The target is the AraC family ligand binding domain-containing protein from Tetragenococcus halophilus.

Target sequence: MLMTQYEMITPNKNYPFKLFEFNSEDPSRLILPHWHNSVEILLCLEGVLEIRLSQSTFHLTEGDVYLINSNIIHSTRTPRPGHVFVLQVPLEFVQQCTENNYGKQIYFQGDLSNNNKIQQDLLAVRQLDRYNDLASHAFVFAKVYELFSHLLTTEVINGPIIKETETVKKLDQLSEINSFIQKHYQENLTLEVVARHFNYNASYFSRFYKRFMGISFT

Starting minibinder: MTLIEKFLMGVLRKFGLDDKDDDSFRAFFRFEKDGDNYTLTVNVFDKKGERVKRANTAQLEEIIKKL

Here is the predicted structure of the unmutated complex.
């Protein structure tokens, strides 16, 4: 057993983002340690949200906002009944907003609780998503861009070392997944371990995947 | 989207999850290495955090075979 969980984020129908809320009335319920390449921003609407990073634990109460940077391993629970709004932004979008500097010169501050503009942006995104009409869908894009402009204005972490969580554990897990993918792409027959029913090489696998999934595998 | 992410999206579609409610479910994948072998486990949760689907490598093979 070598890996924590990877979350495959399925975006909403109308955006590349995933927006969801959860209400938890079971204080023992835990979202186990997991990672994804999307940036995740959580707003506590009510109650308490506990966010556990490798060596740190944070508690959000009503109005508090926390940002989890790409590929940071995290788990969450609601130690008391809680209501949380979550926005997950795909890495491709974040790179567009940062001119491909995210993860190089640009990371974001985790604790955003003192940034009223970001709180207001998240509340607006939530309200616009609830309207769910054509104009509101466009406004969600506009508001997410505004959120990133506020992040870039005051919440960039600048310095030789960006340390929010345990980087070594993140690198180990990414390395194992990347090595797994590389190994199977280099060995024409090894795709049988993961996808077993795909054929011998990357081009054959890509054609079969396209037939199976209805989209390109590249 | 990486190669592994595209494959995992296809797995979700075979469970019908891509065509249901698109705003509430979360899908988690776990690769486990046992010697030279890998096991893929899929867990899907609803907005309440209840696990609504679980699949392993053997079930994935059956889904793929039906294509």
């Amino acid at each position: 057993m070598l890996m924590t969980q990877y979350e495959m984020i399925t975006p909403n129908k109308n955006y590349p983002f995933k927006l969801f809320e959860f209400n938890s009335e079971d204080p023992s319920r835990l979202i186990l340690p997991h990672w994804h390449n999307s940036v995740e921003i959580l707003l506590c609407l009510e109650g308490v949200l506990e966010i556990r990073l490798s060596q740190s634990t944070f508690h959000l109460t009503e109005g508090d906002v926390y940002l989890i940077n790409s590929n940071i391993i995290h788990s969450t629970r609601t130690p008391r009944p809680g209501h949380v709004f979550v926005l997950q932004v795909p890495l491709e979008f974040v790179q567009q907003c940062t001119e491909n500097n995210y993860g190089k010169q640009i990371y974001f501050q985790g604790d955003l609780s003192n940034n009223n503009k970001i709180q207001q942006d998240l509340l607006a995104v939530r309200q616009l998503d609830r309207y769910n009409d054509l104009a509101s869908h466009a406004f969600v894009f506009a508001k997410v861009y505004e959120l990133f402009s506020h992040l870039l204005t005051t919440e960039v972490i600048n310095g030789p070392i960006i340390k929010e969580t345990e980087t070594v554990k993140k690198l180990d897990q990414l390395s194992e997944i990347n090595s797994f993918i590389q190994k199977h792409y280099q060995e024409n027959l090894t795709l049988e371990v993961v996808a077993r029913h795909f054929n011998y090489n990357a081009s054959y696998f890509s054609r079969f995947y396209k037939r199976f999934m209805g989209i390109s595998f590249t | 989207m990486t190669l592994i992410e595209k494959f995992l999206m296809g797995v979700l579609r075979k469970f019908g999850l891509d065509d249901k409610d698109d705003d509430s479910f979360r899908a988690f994948f776990r690769f486990e290495k046992d010697g030279d072998n890998y096991t893929l486990t899929v867990n899907v949760f609803d907005k309440k955090g209840e696990r609504v689907k679980r699949a392993n490598t053997a079930q994935l093979e059956e889904i793929i075979k039906k294509l």

All structures here were modeled, and the effects on binding are estimates from those models, untested by experiment.

Consider step 1, which combined G10->A, K48->E and I64->L in the binder. Relative to the incumbent, at this point the starting design, predicted affinity was neither raised nor lowered. Binder positions 10 and 64, in the first and second helices, had no persistent contact with the target before or after. Loop residue K48 had grazed target R29, while E48 grazed target N23 in a shifted pose. Replacing a lysine near an arginine with glutamate might relieve repulsion, but so marginal a contact probably offered little to gain. The edits were dropped.

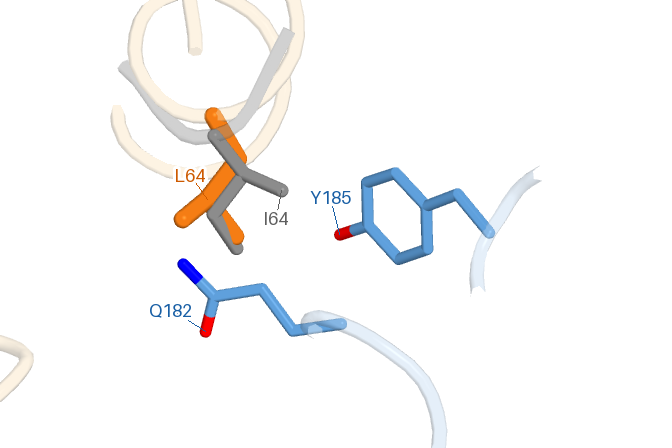
I64->L near target Q182 and Y185, with the old binder laid onto the new pose; in close-ups the old side chain is gray, the new one orange and target residues blue. Each close-up shows one of several predicted models, with close polar atoms joined by dashes; the description keeps to bonds found in a majority of the models.

Step 2, E50->Q, brought no predicted change from the incumbent. The edit removed a negative charge from the binder's third strand while keeping the side chain about the same size. The pose moved, but neither residue held a contact with the target, which suggests that the charge had no partner to attract or repel. E50 stayed.

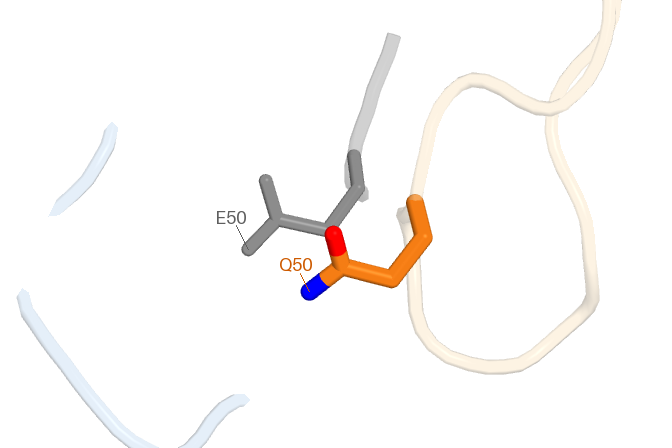
E50->Q, with no target residue close enough to be drawn.

In step 3, F28->V in the binder produced much looser predicted binding than the incumbent. F28, on the first strand, had rested against target Q5, E7, I31 and H34. A phenyl ring offers a broad face that can cover both nonpolar side chains and the carbon portions of polar ones. Valine is well suited to strands but far shorter, and it probably could not span this patch. The variant could not be placed on the target with confidence, so its own contacts are unknown. F28 was retained.

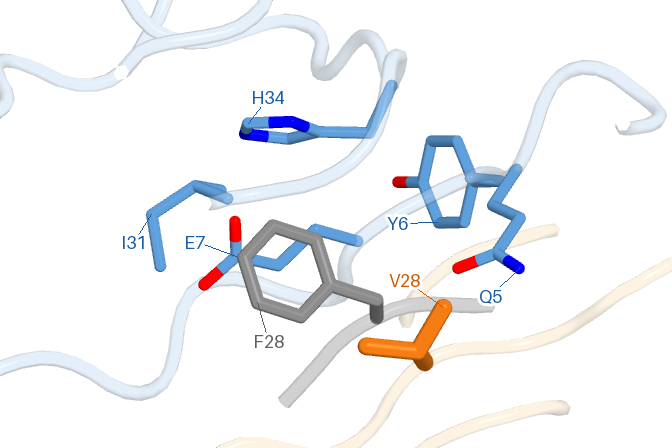
F28->V, shown with target Q5, Y6, E7, I31 and H34.

Consider next step 4, with F25->N, Y38->A and E61->F. Modeled affinity stayed about level with the incumbent. Binder loop residue 25 kept its hydrogen bond to target K18, understandably, since that bond used the binder's backbone. Y38, on the second strand, had leaned on target F180, and alanine lost that contact. Position 61 in the second helix engaged the target as neither glutamate nor phenylalanine. The Y38 contact looked dispensable here, although the other edits or the accompanying shift in pose could have masked a cost. None of these edits was kept.

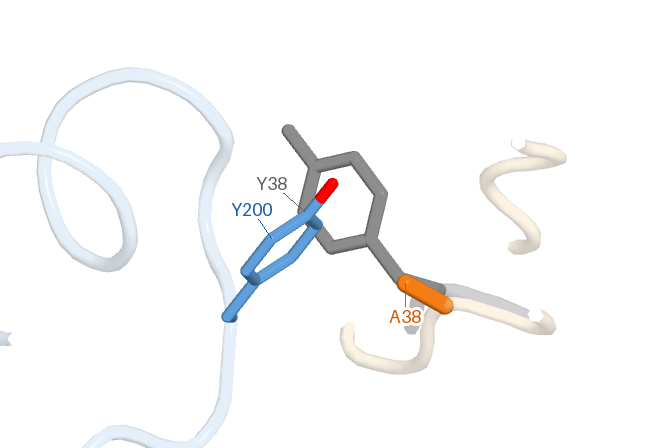
Y38->A near target Y200, with the old binder laid onto the new pose.

Step 5, L8->I, was a predicted regression from the incumbent. Binder L8, in the first helix, had nestled against target Y6 and M8, and the isoleucine variant gave no reliable pose. These side chains are isomers and similarly hydrophobic, but isoleucine branches closer to the backbone and is somewhat less favorable in a helix. The likely lesson is that shape mattered here as well as hydrophobicity. The leucine remained.

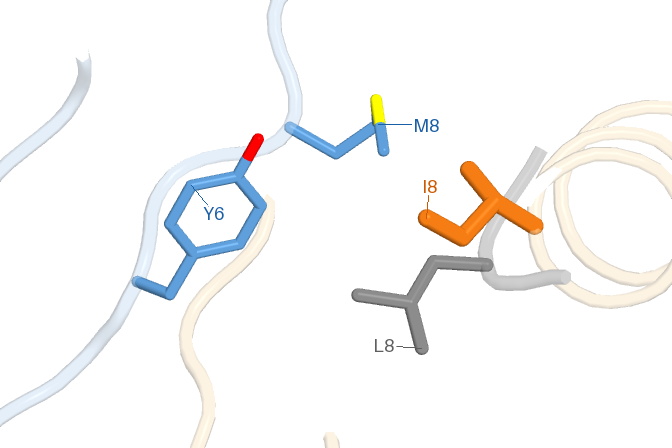
L8->I beside target Y6 and M8, with the variant laid onto the earlier design's pose.

Step 6 made the edit K65->R, and its computed binding was about equivalent to the incumbent's. Arginine preserved the positive charge near the end of the binder's second helix and offered more hydrogen bond donors. Although the pose shifted, it found no lasting partner on the target, just as lysine had found none. The edit was not carried forward.

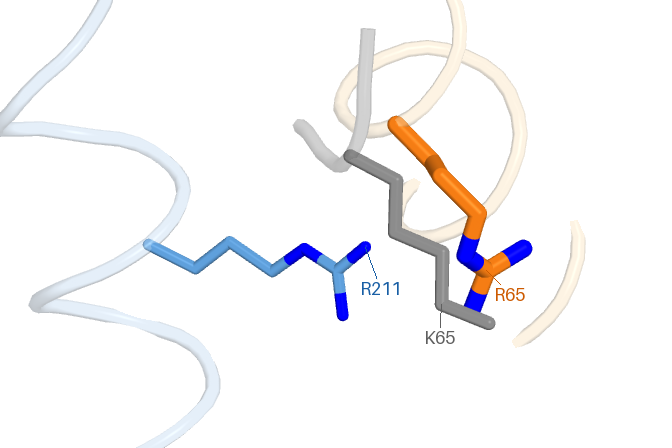
K65->R near target R211, with the old binder laid onto the new pose.

Take R26->H, step 7. Relative to the incumbent, it lowered the predicted affinity. Binder R26, on the first strand, had formed a salt bridge with target E7, lain against target F20 and hydrogen-bonded to target H34. Arginine can do all this because its long chain ends in a flat, charged group rich in donors. Histidine is shorter and mostly uncharged at neutral pH, so it plausibly lacked both the reach and the charge. The variant's placement was too uncertain to show which loss mattered most, and R26 stayed.

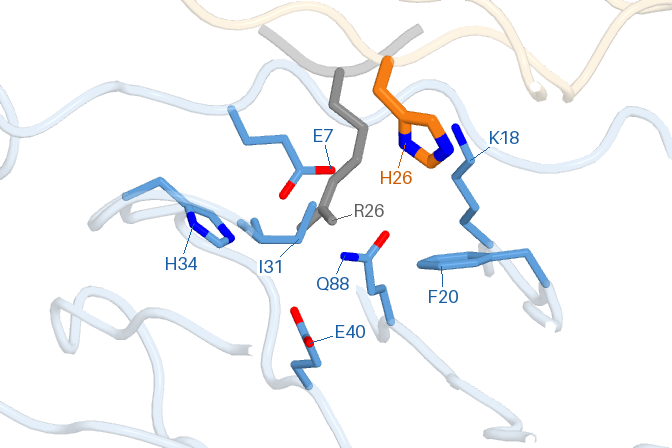
R26->H among target E7, K18, F20, I31, H34, E40 and Q88.

Step 8 combined F25->Y, R30->W and I64->Y, and the models showed essentially no change from the incumbent. Binder Y25 preserved the backbone bond to target K18. On the first strand, R30 had only brushed target M3 and T4, whereas W30 settled against target M3 and Q5. Y64 reached target R211 and F212, where isoleucine had held no contact. In the shifted pose, binder F7 also met target F208 and Y209. Large aromatic residues readily find surface to touch, but these added contacts brought no net benefit, and the edits were dropped.

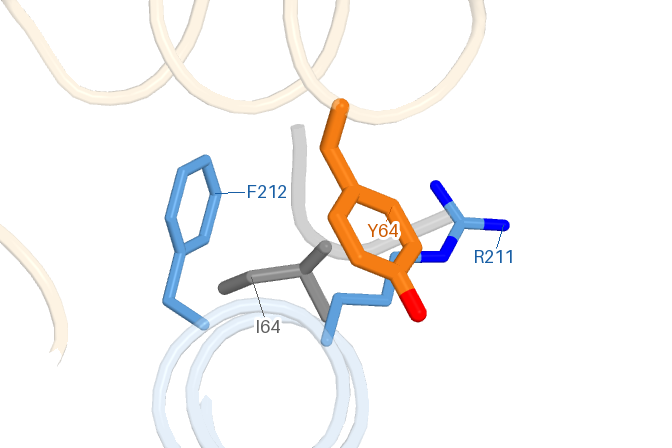
I64->Y beside target R211 and F212, with the old binder laid onto the new pose.

In step 9, F28->L gave weaker predicted binding than the incumbent. No dependable pose emerged to show whether leucine could take over the ring's contacts with target Q5, E7, I31 and H34. The setback was smaller than with valine, consistent with a longer side chain filling more of the space. Both results suggest that this patch preferred a large, flat aromatic residue to an aliphatic one. F28 was again retained.

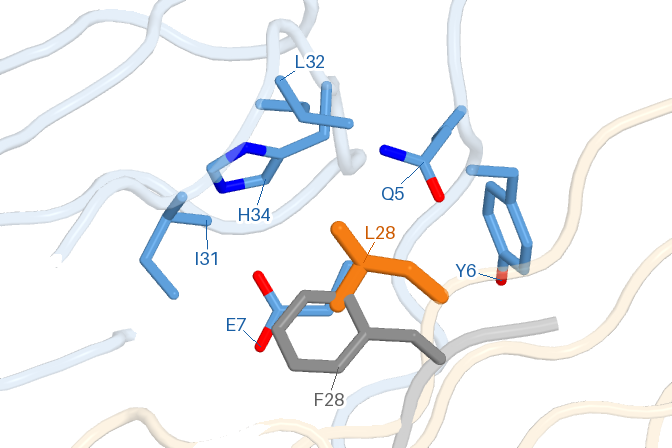
F28->L, shown with target Q5, Y6, E7, I31, L32 and H34.

Now consider step 10, with L3->K, I4->A and K65->A. Expected affinity neither rose nor fell appreciably against the incumbent. In the binder's first helix, L3 had sat against target I181 and Y185, and I4 against I181. After the edits the pose shifted, leaving K3 just within reach of target Y209 and F217, and A4 only skimming I181. Position 65 still had no steady partner. Giving up this hydrophobic packing at no evident cost suggests that the tip of the helix was not a firm anchor in the starting design. The incumbent stood.

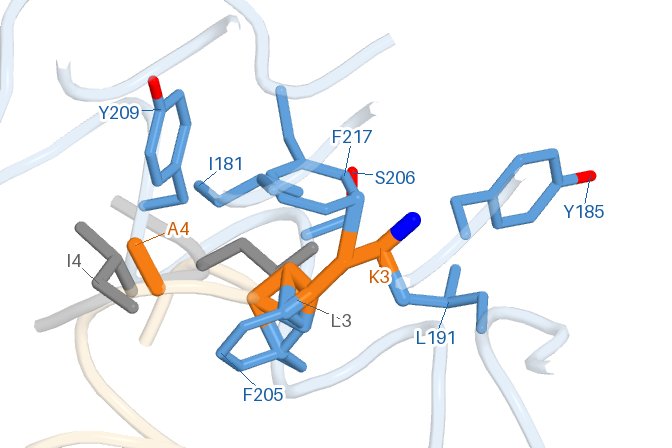
L3->K and I4->A, shown with target I181, Y185, L191, F205, S206, Y209 and F217.

Step 11, F45->Q, was a large predicted improvement on the incumbent. F45, on the binder's second strand, had made no sustained contact with the target, and Q45 only lightly touched target R29 and I31. The pose shifted, and binder D23 gained a backbone hydrogen bond to target K18. Glutamine's own contacts were too slight to explain so large a gain. One possibility is that a polar, flexible side chain at the edge of the interface let the binder seat itself better than the bulky ring had. This design became the incumbent.

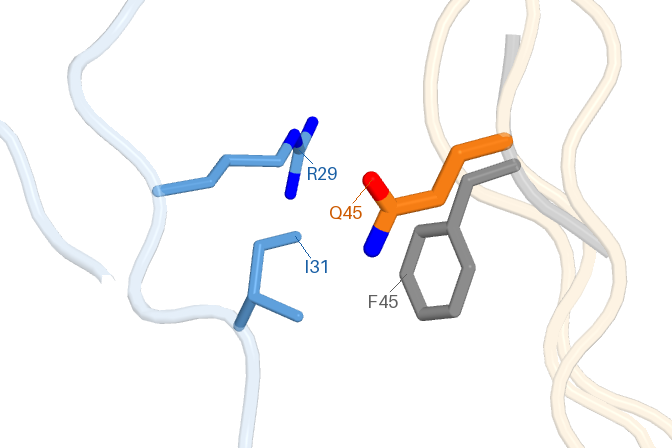
F45->Q beside target R29 and I31.

Step 12 tried G10->A alone on the new incumbent and produced about equivalent modeled binding. Alanine generally stabilizes a helix relative to glycine, but neither residue made a steady contact with the target from this position in the binder. Any benefit to the helix did not show in the outcome, and the edit was not adopted at this step.

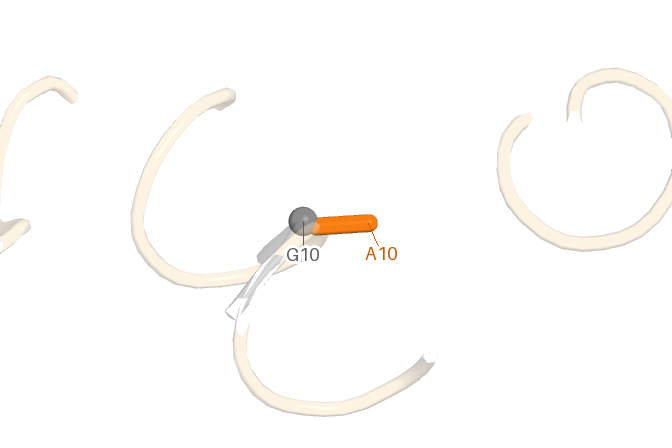
G10->A, with no target residue near enough to be drawn.

Consider the combination in step 13: I4->M, F28->L and F29->L. Predicted affinity fell far below the incumbent's, and the binder could not be positioned reliably. In the incumbent, binder I4 had only glanced off target L189 and F198, while F28 covered its usual patch at target Q5, E7, I31 and H34. Binder F29 had paired backbone to backbone with target Y6 and set its ring against target M8. F28->L had already hurt by itself in the starting design, so it probably contributed. Losing the neighboring ring may have compounded the damage, but neither of the other edits was isolated. All were discarded.

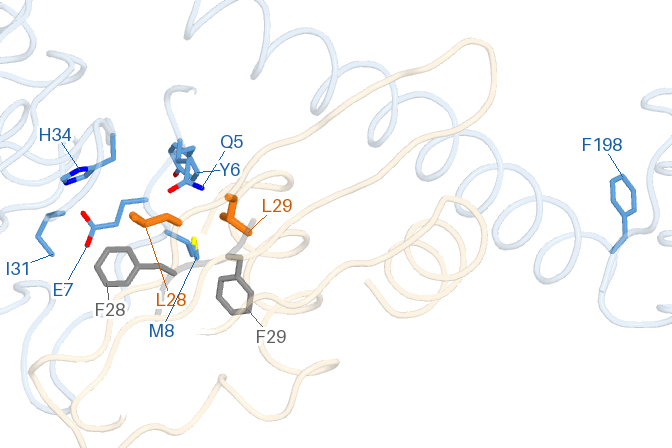
F28->L and F29->L, shown with target Q5, Y6, E7, M8, I31, H34 and F198.

Step 14 brought together G10->A, F25->M and V52->E, and it was a predicted improvement on the incumbent. Binder M25 kept the backbone bond to target K18, as asparagine and tyrosine had. Position 10 and third-strand position 52 had no stable target contact before or after. Elsewhere, binder F7 and I64 came to rest on target L189 and binder R30 on target L2, while binder D23 lost its bond to K18.

The edited residues' own contacts did not explain the gain, which may have come indirectly through the new packing. G10->A alone had made no difference, but that does not reveal whether F25->M, V52->E or the combination was responsible. All three edits were carried into the new incumbent.

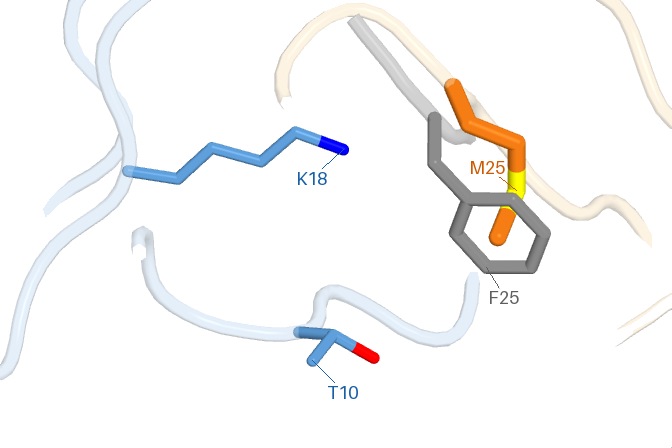
F25->M beside target T10 and K18.

In step 15, M25->K, F29->G and K33->R together loosened predicted binding relative to the incumbent. The binder's backbone bonds survived, from position 25 to target K18, from 29 to target Y6 and from 33 to target M1. R33 also lay against target M3, as the lysine had. Glycine, however, gave up the packing of F29 against target M8 and F198, and binder E5 lost touch with M8. New contacts from binder A27 and V42 to target M8, and from binder Y38 to target A195, did not make up the difference.

The missing ring is a plausible cause, especially since glycine also tends to destabilize strands. Yet K25 put a positive charge near target K18, so the loss cannot be assigned to one edit. The incumbent was kept.

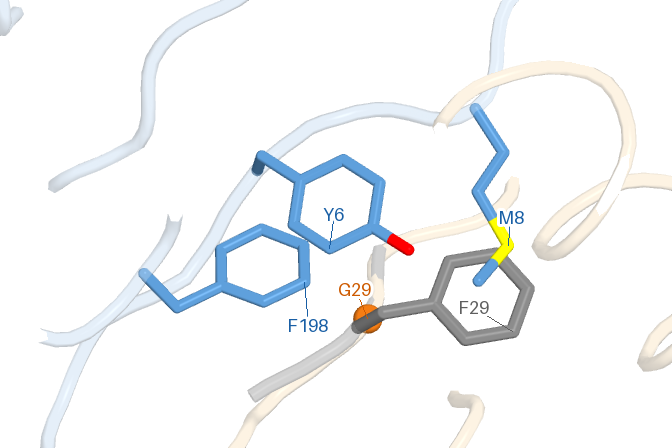
F29->G, shown with target Y6, M8 and F198.

The best design overall was the one from step 14, carrying G10->A, F25->M, F45->Q and V52->E. It was predicted to bind far better than the start, with a confidently modeled interface.

Final minibinder: MTLIEKFLMAVLRKFGLDDKDDDSMRAFFRFEKDGDNYTLTVNVQDKKGEREKRANTAQLEEIIKKL

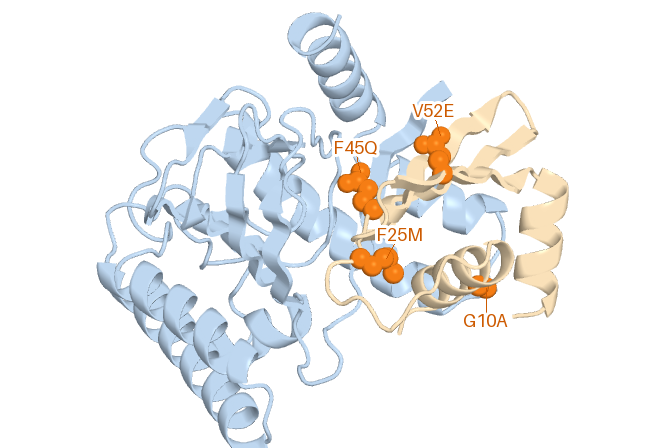
The whole final complex, with the target pale blue, the binder pale orange and the side chains that differ from the start as orange spheres.

For this target, the predictions favor a binder strand paired with the target's N-terminal segment. In the final model, binder A27, F29, F31 and K33 made backbone bonds to target M8, Y6, M3 and M1, respectively. The best-supported side chain preferences were a long, positive arginine at binder position 26 for target E7 and F20, an aromatic ring at 28 for the patch around target I31 and H34, and leucine at 8 against target Y6 and M8. A ring at 29 also appeared useful, though it was only changed alongside other edits.

Hydrophobic binder residues, including I4, F7, F31, Y38, L40, L60 and I64, covered the target's largely helical stretch from Y185 to F198. Contacts with the target's helices varied between poses, so their individual importance is less certain. At the margins, the models favored glutamine over phenylalanine at binder position 45, and position 25 kept its backbone bond with every side chain tried. The predictions argue against shrinking the side chains at 26 and 28, against isoleucine at 8, and against assuming that extra aromatic contacts at the periphery will tighten binding.